Designing a minibinder against a QdtA cupin domain

How can a small protein hold on to a surface where strands and loops mix acidic, basic and nonpolar side chains? It has to cover greasy patches while giving the neighboring polar groups suitable partners. Here a 91-residue minibinder faces that problem on a sugar 3,4-ketoisomerase QdtA cupin domain-containing protein from Alphaproteobacteria. All structures and outcomes below come from computation, and none is a measurement.

Target sequence: MRTSLHLNGSVGRYRYAALADPRGDLTSFEFSTLPFVPVRAFLVAGAPDAVRGGHAHVRGQQLLVRVSGEITVEARLDGEAVSLMLDALDNAVLIKAPVWARQTYHGVGARLLVFSDTPFDPQAYAD

Starting binder: SSEAEYNAIKAETAKIDGNSGPETLKRLARLINESKLDVVSKQTHAVSLLYKAREYGIKVDESDKDMKQVIRLVRDARNGVTVSASSSSSQ

Structure prediction before any mutation:
Amino acid sequence: MRTSLHLNGSVGRYRYAALADPRGDLTSFEFSTLPFVPVRAFLVAGAPDAVRGGHAHVRGQQLLVRVSGEITVEARLDGEAVSLMLDALDNAVLIKAPVWARQTYHGVGARLLVFSDTPFDPQAYAD
Amino acid sequence: SSEAEYNAIKAETAKIDGNSGPETLKRLARLINESKLDVVSKQTHAVSLLYKAREYGIKVDESDKDMKQVIRLVRDARNGVTVSASSSSSQ
């Protein structure tokens, strides 16, 4: 579920609620509920206080999903910026190219799951 | 440079441990607030600072001017307040 839009719609917050019962939590990522059909996914286990990103992709979209810990996503486009804390409730953010984005993995144990609609391409970054 | 200043503050915040106290938090809050970094970079550092305070059980002095601003920066990051990239946060 989209909860907010930022940067003229190039950044969107999303909520993928966990289903809880005595066995624990299940968070499901049904592809029909994602803002795009992903072609790849990857998991980042952040080193303590790690910072990753700090660049813009030339095309495509990424949905960044907090799995654990506290993660801040910083996004910039066309002279505007936003900083978004991802937590257990508002756990995801959509980043569309060419938004510049940077992620901070606060403390220890922060993990981010990323869905992408493009294959890996080292030439896709704009410095 | 702004990247060098960003990294310097990150390094100072990373030094917080179980021996750090409220005066360390206030010093780093002042460092964040007085920096030439833009608002979203300050917000990222503010989130990291309060995270460290919680991690090590360091009391946050909410009466302190610089800590009040750090708390505001974190609230704005939680709420996703969009800012002009040319703006800087100050009290």
């Amino acid at each position: 579920m989209r909860t907010s839009l930022h940067l003229n719609g190039s950044v969107g917050r999303y909520r993928y609620a966990a289903l809880a019962d005595p066995r624990g939590d299940l968070t499901s990522f049904e592809f029909s509920t994602l803002p795009f059909v992903p072609v790849r996914a990857f998991l980042v286990a952040g080193a303590p206080d790690a910072v990753r990103g700090g660049h813009a992709h030339v095309r495509g979209q990424q949905l960044l999903v907090r799995v654990s810990g506290e993660i801040t996503v910083e996004a910039r486009l066309d002279g505007e910026a936003v900083s978004l804390m991802l937590d257990a409730l508002d756990n995801a953010v959509l980043i569309k190219a060419p938004v510049w984005a940077r992620q901070t993995y606060h403390g220890v144990g922060a993990r981010l799951l990323v869905f992408s609609d493009t294959p890996f391409d080292p030439q896709a970054y704009a410095d | 440079s702004s990247e060098a200043e960003y990294n310097a503050i990150k390094a100072e915040t990373a030094k917080i441990d179980g021996n750090s106290g409220p005066e360390t938090l206030k010093r780093l809050a002042r460092l964040i607030n007085e920096s030439k970094l833009d608002v979203v970079s300050k917000q990222t550092h503010a989130v990291s600072l309060l995270y460290k305070a919680r991690e090590y059980g360091i009391k946050v002095d909410e009466s302190d001017k610089d800590m009040k601003q750090v708390i505001r920066l974190v609230r704005d990051a939680r709420n996703g307040v969009t800012v002009s990239a040319s703006s800087s946060s100050s009290q």

Mutations always refer to the binder. Each variant is made from the best design so far and compared with it.

1. Q: What do V40Y in helix 3 and V83D in the tail loop do together? A: The variant is predicted to bind far worse. V40 lay against target A81, V82 and S83, while V83 paired its backbone with target A81. The variant cannot be placed reliably. Crowding by tyrosine or a poorly accommodated aspartate could be responsible, and neither is kept.

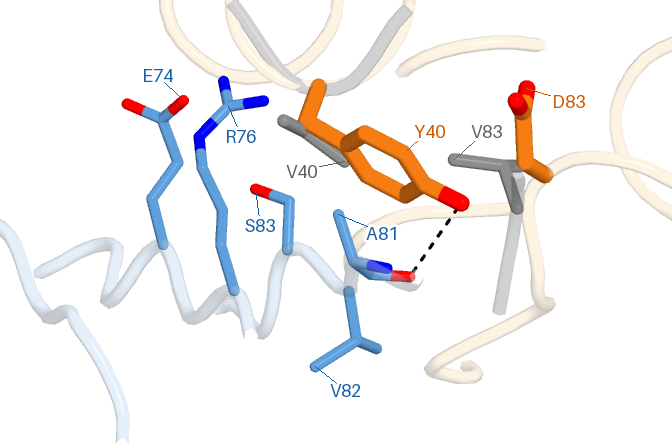
V40Y and V83D near target E74, R76, A81, V82 and S83, with old side chains gray, new ones orange and target residues blue. Dashes in these pictures mark polar contacts in a single prediction; the text goes by what most predictions agree on, which may be fewer bonds.

2. Q: How does R54L in helix 3 fare alongside T82K in the tail? A: Predicted affinity is lower. R54 formed a salt bridge with target E70, and T82 rested on target E80. Leucine cannot make that bridge, but with paired mutations and an uncertain binding geometry, the cause stays open.

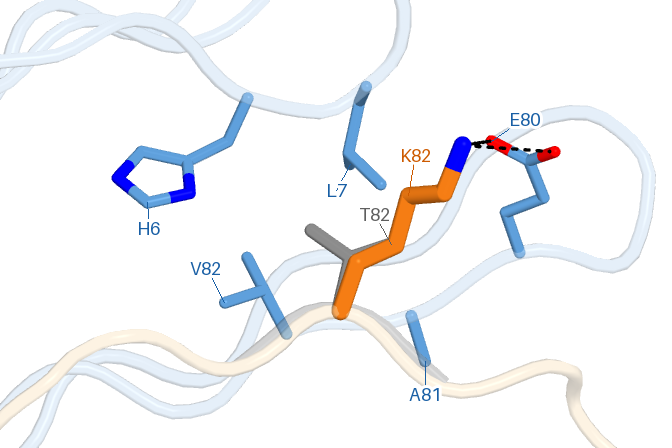
T82K near target H6, L7, E80, A81 and V82.

3. Q: What follows from A77D in helix 4? A: The predicted effect is strongly negative. A77 nestled against target S83 and M85 and shared a backbone hydrogen bond with M85. No dependable complex emerges with aspartate, probably because this close fit leaves little room for a larger, charged group.

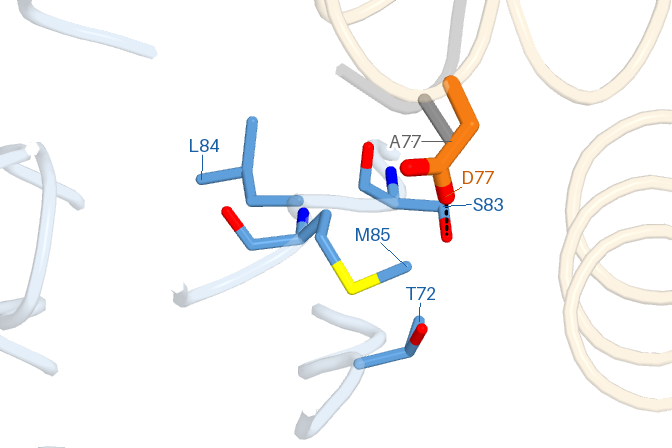
A77D near target T72, S83, L84 and M85.

4. Q: What does V81E in the tail do? A: It is computed to be unfavorable. Binder V81 only grazed target A81 and V82, and the variant's placement is uncertain. Such light contact does not explain the loss.

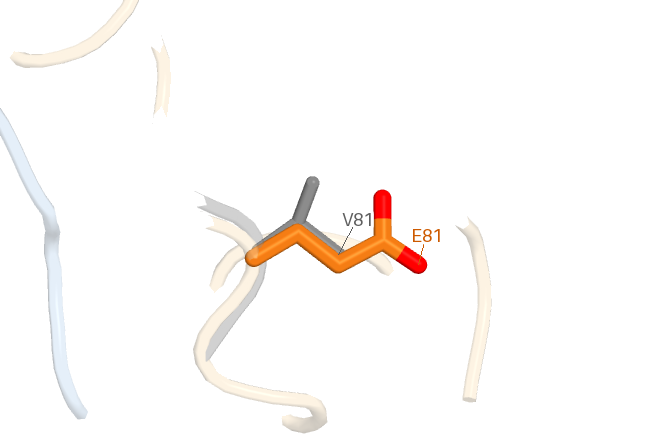
V81E, with no target residue close enough to be drawn.

5. Q: What about D38E, in the loop before helix 3, with R78N in helix 4? A: The pair is predicted to bind worse. D38 made a salt bridge with target R76. R78 made one with target D87, lay against M85 and hydrogen-bonded through its backbone to R13. Glutamate preserves a charge whereas asparagine removes one, so R78N is the likelier culprit, though the variant yields no trustworthy arrangement to inspect.

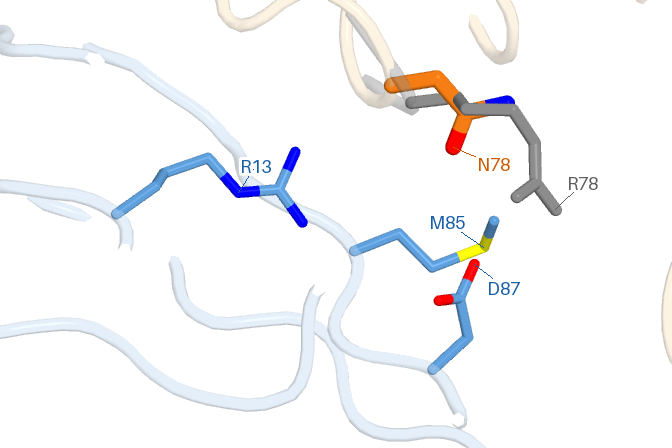
R78N near target R13, M85 and D87.

6. Q: How does V83N in the tail compare? A: Predicted affinity is about the same. Valine's packing and backbone bond with target A81 give way to no lasting contact. Binder G80 and A85 also lose their backbone bonds to target H6 and G79, while T82 gains contact with target V82. The tail seems able to rearrange at little cost. The starting design remains the best so far.

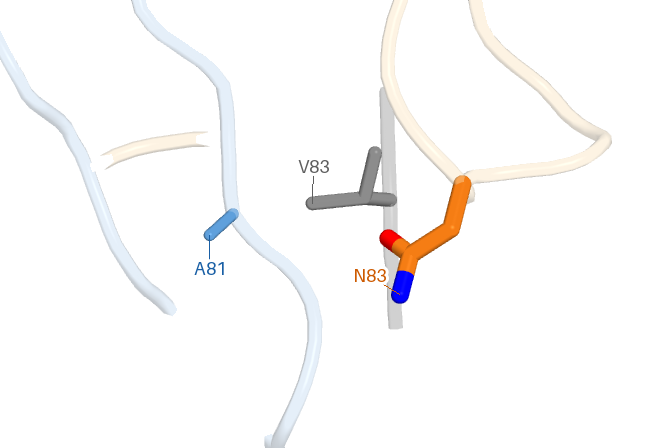
V83N near target A81.

7. Q: What happens with D76L in helix 4? A: The predicted effect is neutral. Aspartate and leucine both just brush target S83, so exchanging charge for grease probably changes little that the target encounters. The mutation is not kept.

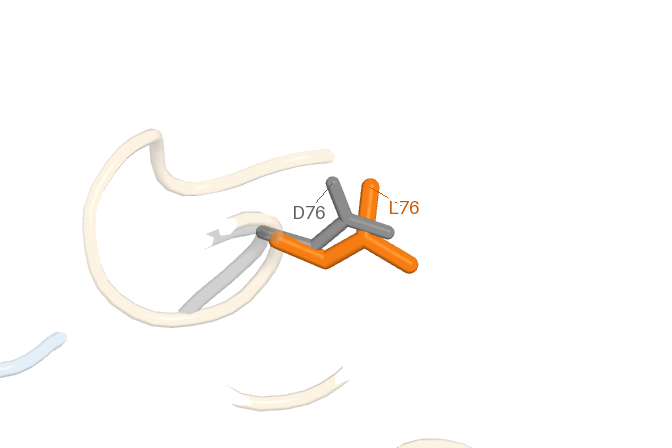
D76L, with no target residue close enough to be drawn.

8. Q: What do Y6F in helix 1 and T44V in helix 3 do together? A: The variant is predicted to bind better. F6 keeps tyrosine's contact with target R102 and adds V51, while V44 keeps threonine's contact with target T104 and adds E74. Each mutation removes a hydroxyl, which may ease burial against the target, but their contributions cannot be separated. Both are carried forward.

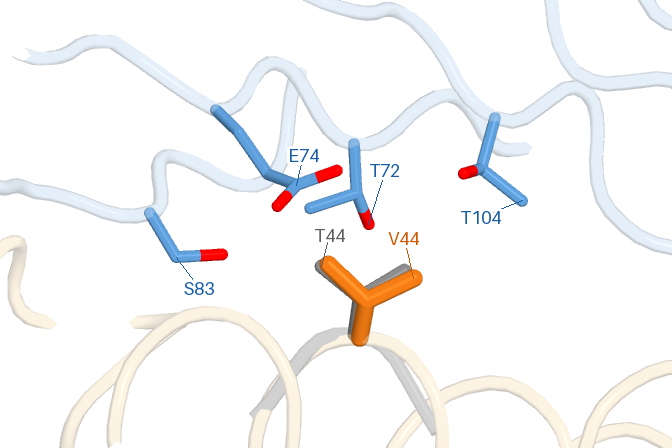
T44V near target T72, E74, S83 and T104.

9. Q: What does D38E do by itself? A: It is computed to be favorable. The salt bridge with target R76 persists. Binder V40 trades packing on target S83 for a backbone hydrogen bond to it, S41 gains a hydrogen bond to target E74, and V74 meets target M85. The longer acid may let helix 3 settle more comfortably. This adds to the suspicion of R78N in variant 5, although the background differs. E38 is kept.

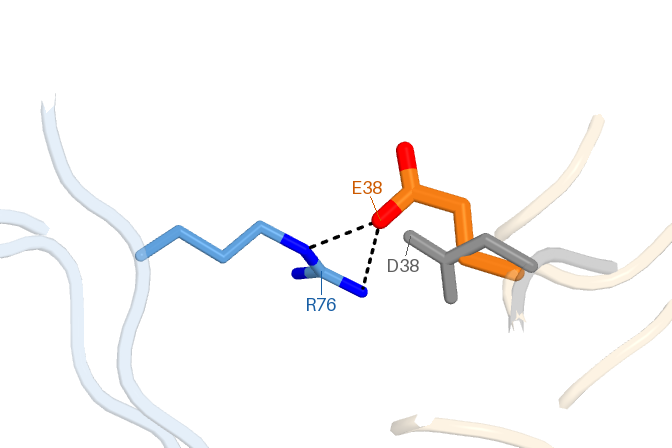
D38E near target R76.

10. Q: How does F6Y in helix 1 fare with A85S in the tail? A: Predicted affinity is lower. Y6 still lies on target R102 but loses V51. S85 adds a side-chain hydrogen bond to the backbone of target G79 and loses contact with E80. The result fits a preference for phenylalanine at position 6, without isolating it. The best design so far stands.

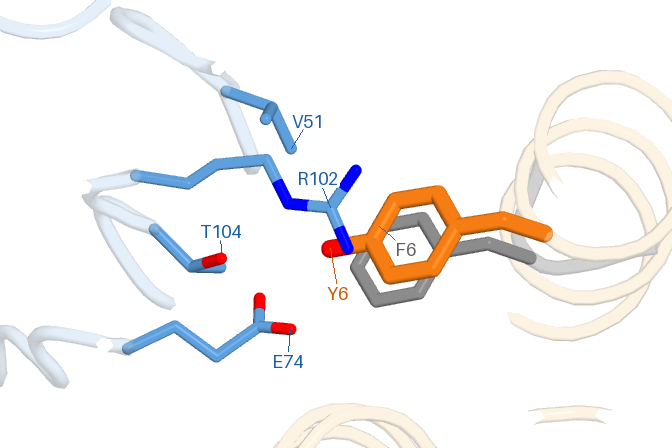
F6Y near target V51, E74, R102 and T104.

11. Q: What comes of Y51F in helix 3 with D76A in helix 4? A: The predicted effect is positive. Either ring lies against target E70, H106 and G107, and position 76 still only skims target S83, so the contacts do not explain the gain. Shedding a poorly satisfied hydroxyl could help, as could alanine's liking for helices. Both mutations join the best design so far.

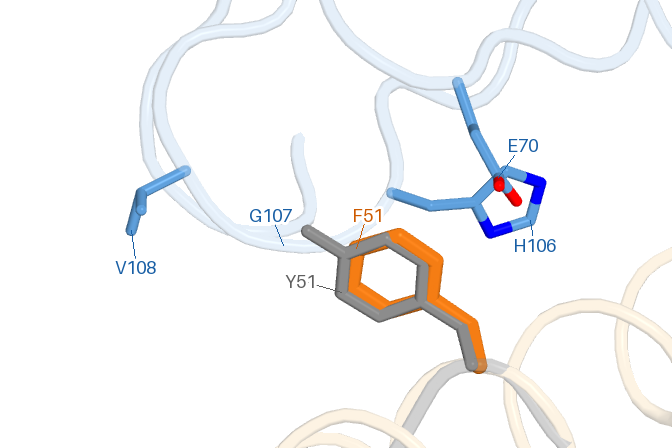
Y51F near target E70, H106, G107 and V108.

12. Q: What does K10H in helix 1 do? A: This variant is predicted to bind better. In the best design so far, lysine touched only target V51. Histidine keeps that contact, rests on target D49 and hydrogen-bonds to its backbone, as lysine did in the starting design. A compact ring may combine packing and bonding more readily than a flexible chain. H10 is retained.

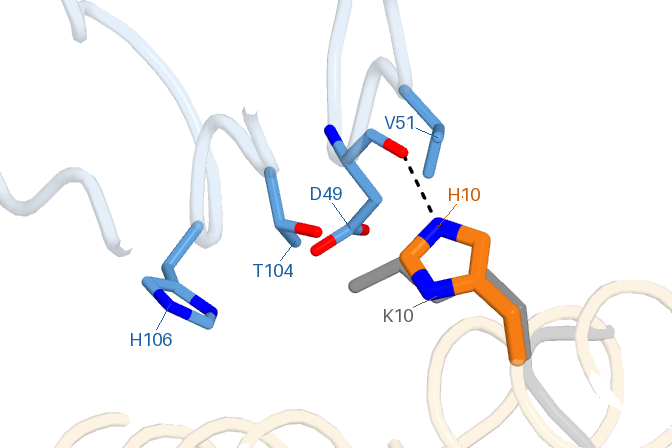
K10H near target D49, V51, T104 and H106.

13. Q: What follows from S41K in helix 3? A: It is computed to be unfavorable. Serine hydrogen-bonded to target E74, R76 and R102. Lysine forms a salt bridge with E74 but brings positive charge close to both arginines. Binder F6 and V40 lose contact with target V51 and E74, respectively. Repulsion and bulk probably outweigh the new bridge and another between binder E3 and target R102. Serine stays.

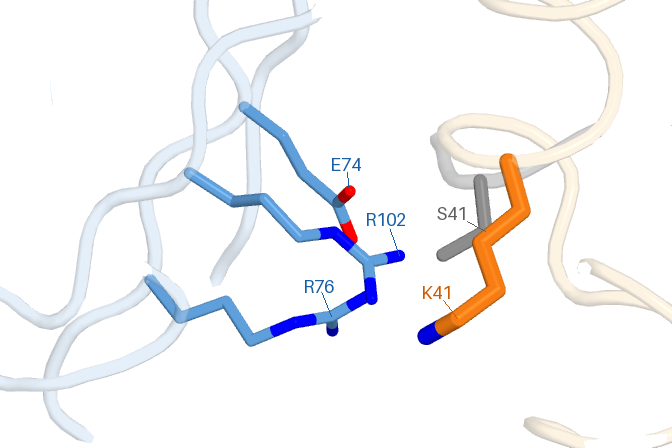
S41K near target E74, R76 and R102.

14. Q: How does F6M in helix 1 compare? A: Predicted affinity is much lower. Methionine touches target R102 but misses V51. Binder H10 also loses V51, and A14 loses target D49. New contacts from Q43 and V83 to target S83 and A81 do not make up for this. Phenylalanine's rigid ring seems to seat helix 1 in a way that a flexible nonpolar chain cannot, and it stays.

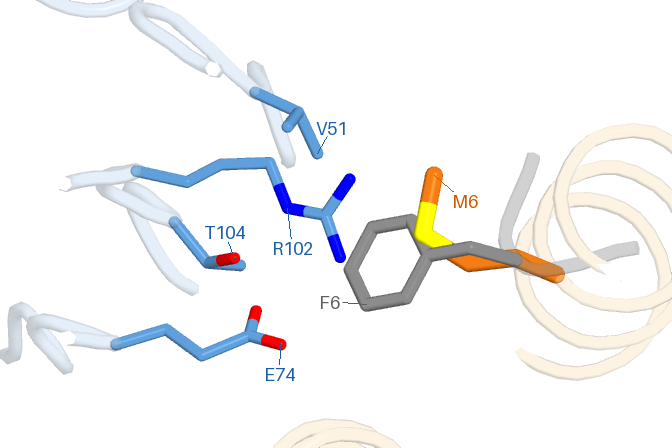
F6M near target V51, E74, R102 and T104.

15. Q: What do the loop mutations E38Y and T82V do together? A: They are computed to be strongly unfavorable. Y38 still leans on target R76 but cannot form the salt bridge. V82 keeps threonine's contact with target E80 and adds H6, L7 and V82. The missing charge pair is a plausible cause, though neither mutation is isolated. More contact need not mean higher predicted affinity, and both are dropped.

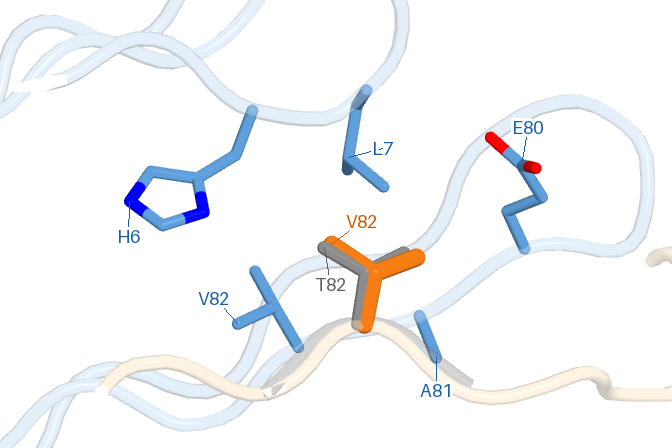
T82V near target H6, L7, E80, A81 and V82.

16. Q: What happens with A76Q in helix 4? A: Predicted binding is essentially unchanged. Glutamine, like alanine, makes only glancing contact with target S83, again suggesting a tolerant position. Alanine stays.

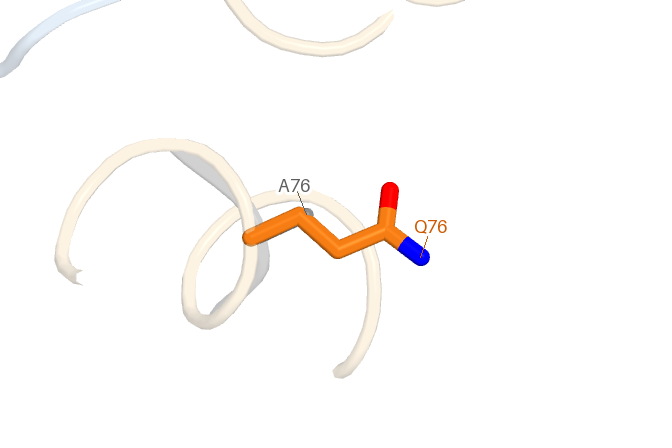
A76Q, with no target residue close enough to be drawn.

17. Q: What does S41T in helix 3 do? A: Predicted affinity stays about level. Threonine retains the hydrogen bonds to target E74 and R76 but loses the one to R102. Binder V40 and V44 gain contact with target S83 and E74, and R78 bridges to target D87. A small hydroxyl side chain appears sufficient here, and serine is left in place.

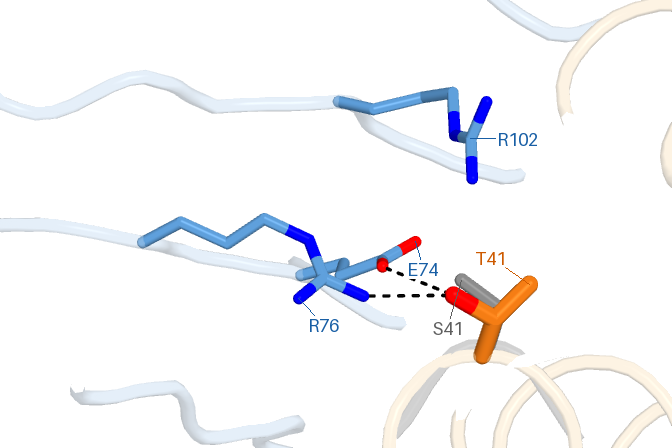
S41T near target E74, R76 and R102.

The best design overall is variant 12, carrying Y6F, K10H, D38E, T44V, Y51F and D76A. It is predicted to bind far better than the starting design, and its interface is modelled with confidence.

Final binder: SSEAEFNAIHAETAKIDGNSGPETLKRLARLINESKLEVVSKQVHAVSLLFKAREYGIKVDESDKDMKQVIRLVRAARNGVTVSASSSSSQ

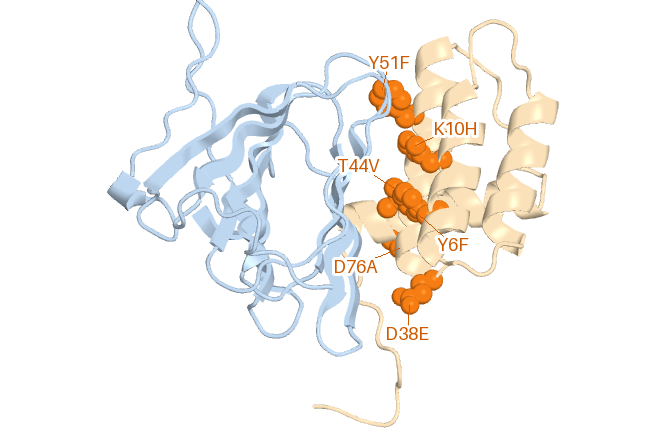
The final complex, with the target pale blue, the binder pale orange and side chains that differ from the start as orange spheres.

What does this target want from a binder? On helix 1, the predictions favor phenylalanine at position 6, spanning target V51 and R102, and histidine at 10, against target D49 and V51. At the target's charged cluster of E74, R76 and R102, they favor glutamate at binder position 38 and serine or threonine at 41.

Along helix 3, V44 on target T104 and F51 on target E70, H106 and G107 suit the predictions, though each arrived with a second mutation. Binder V40 against target A81 and V82, and the salt bridges from K52 and R54 to target D49 and E70, persist without having been tested singly. On helix 4, small A77 and long R78 cover target M85. Position 76 is permissive, and 83 tolerates asparagine.

The predictions argue against methionine at 6, lysine at 41, aspartate at 77 and glutamate at 81. Less directly, they discourage giving up the charges at 38, 54 and 78.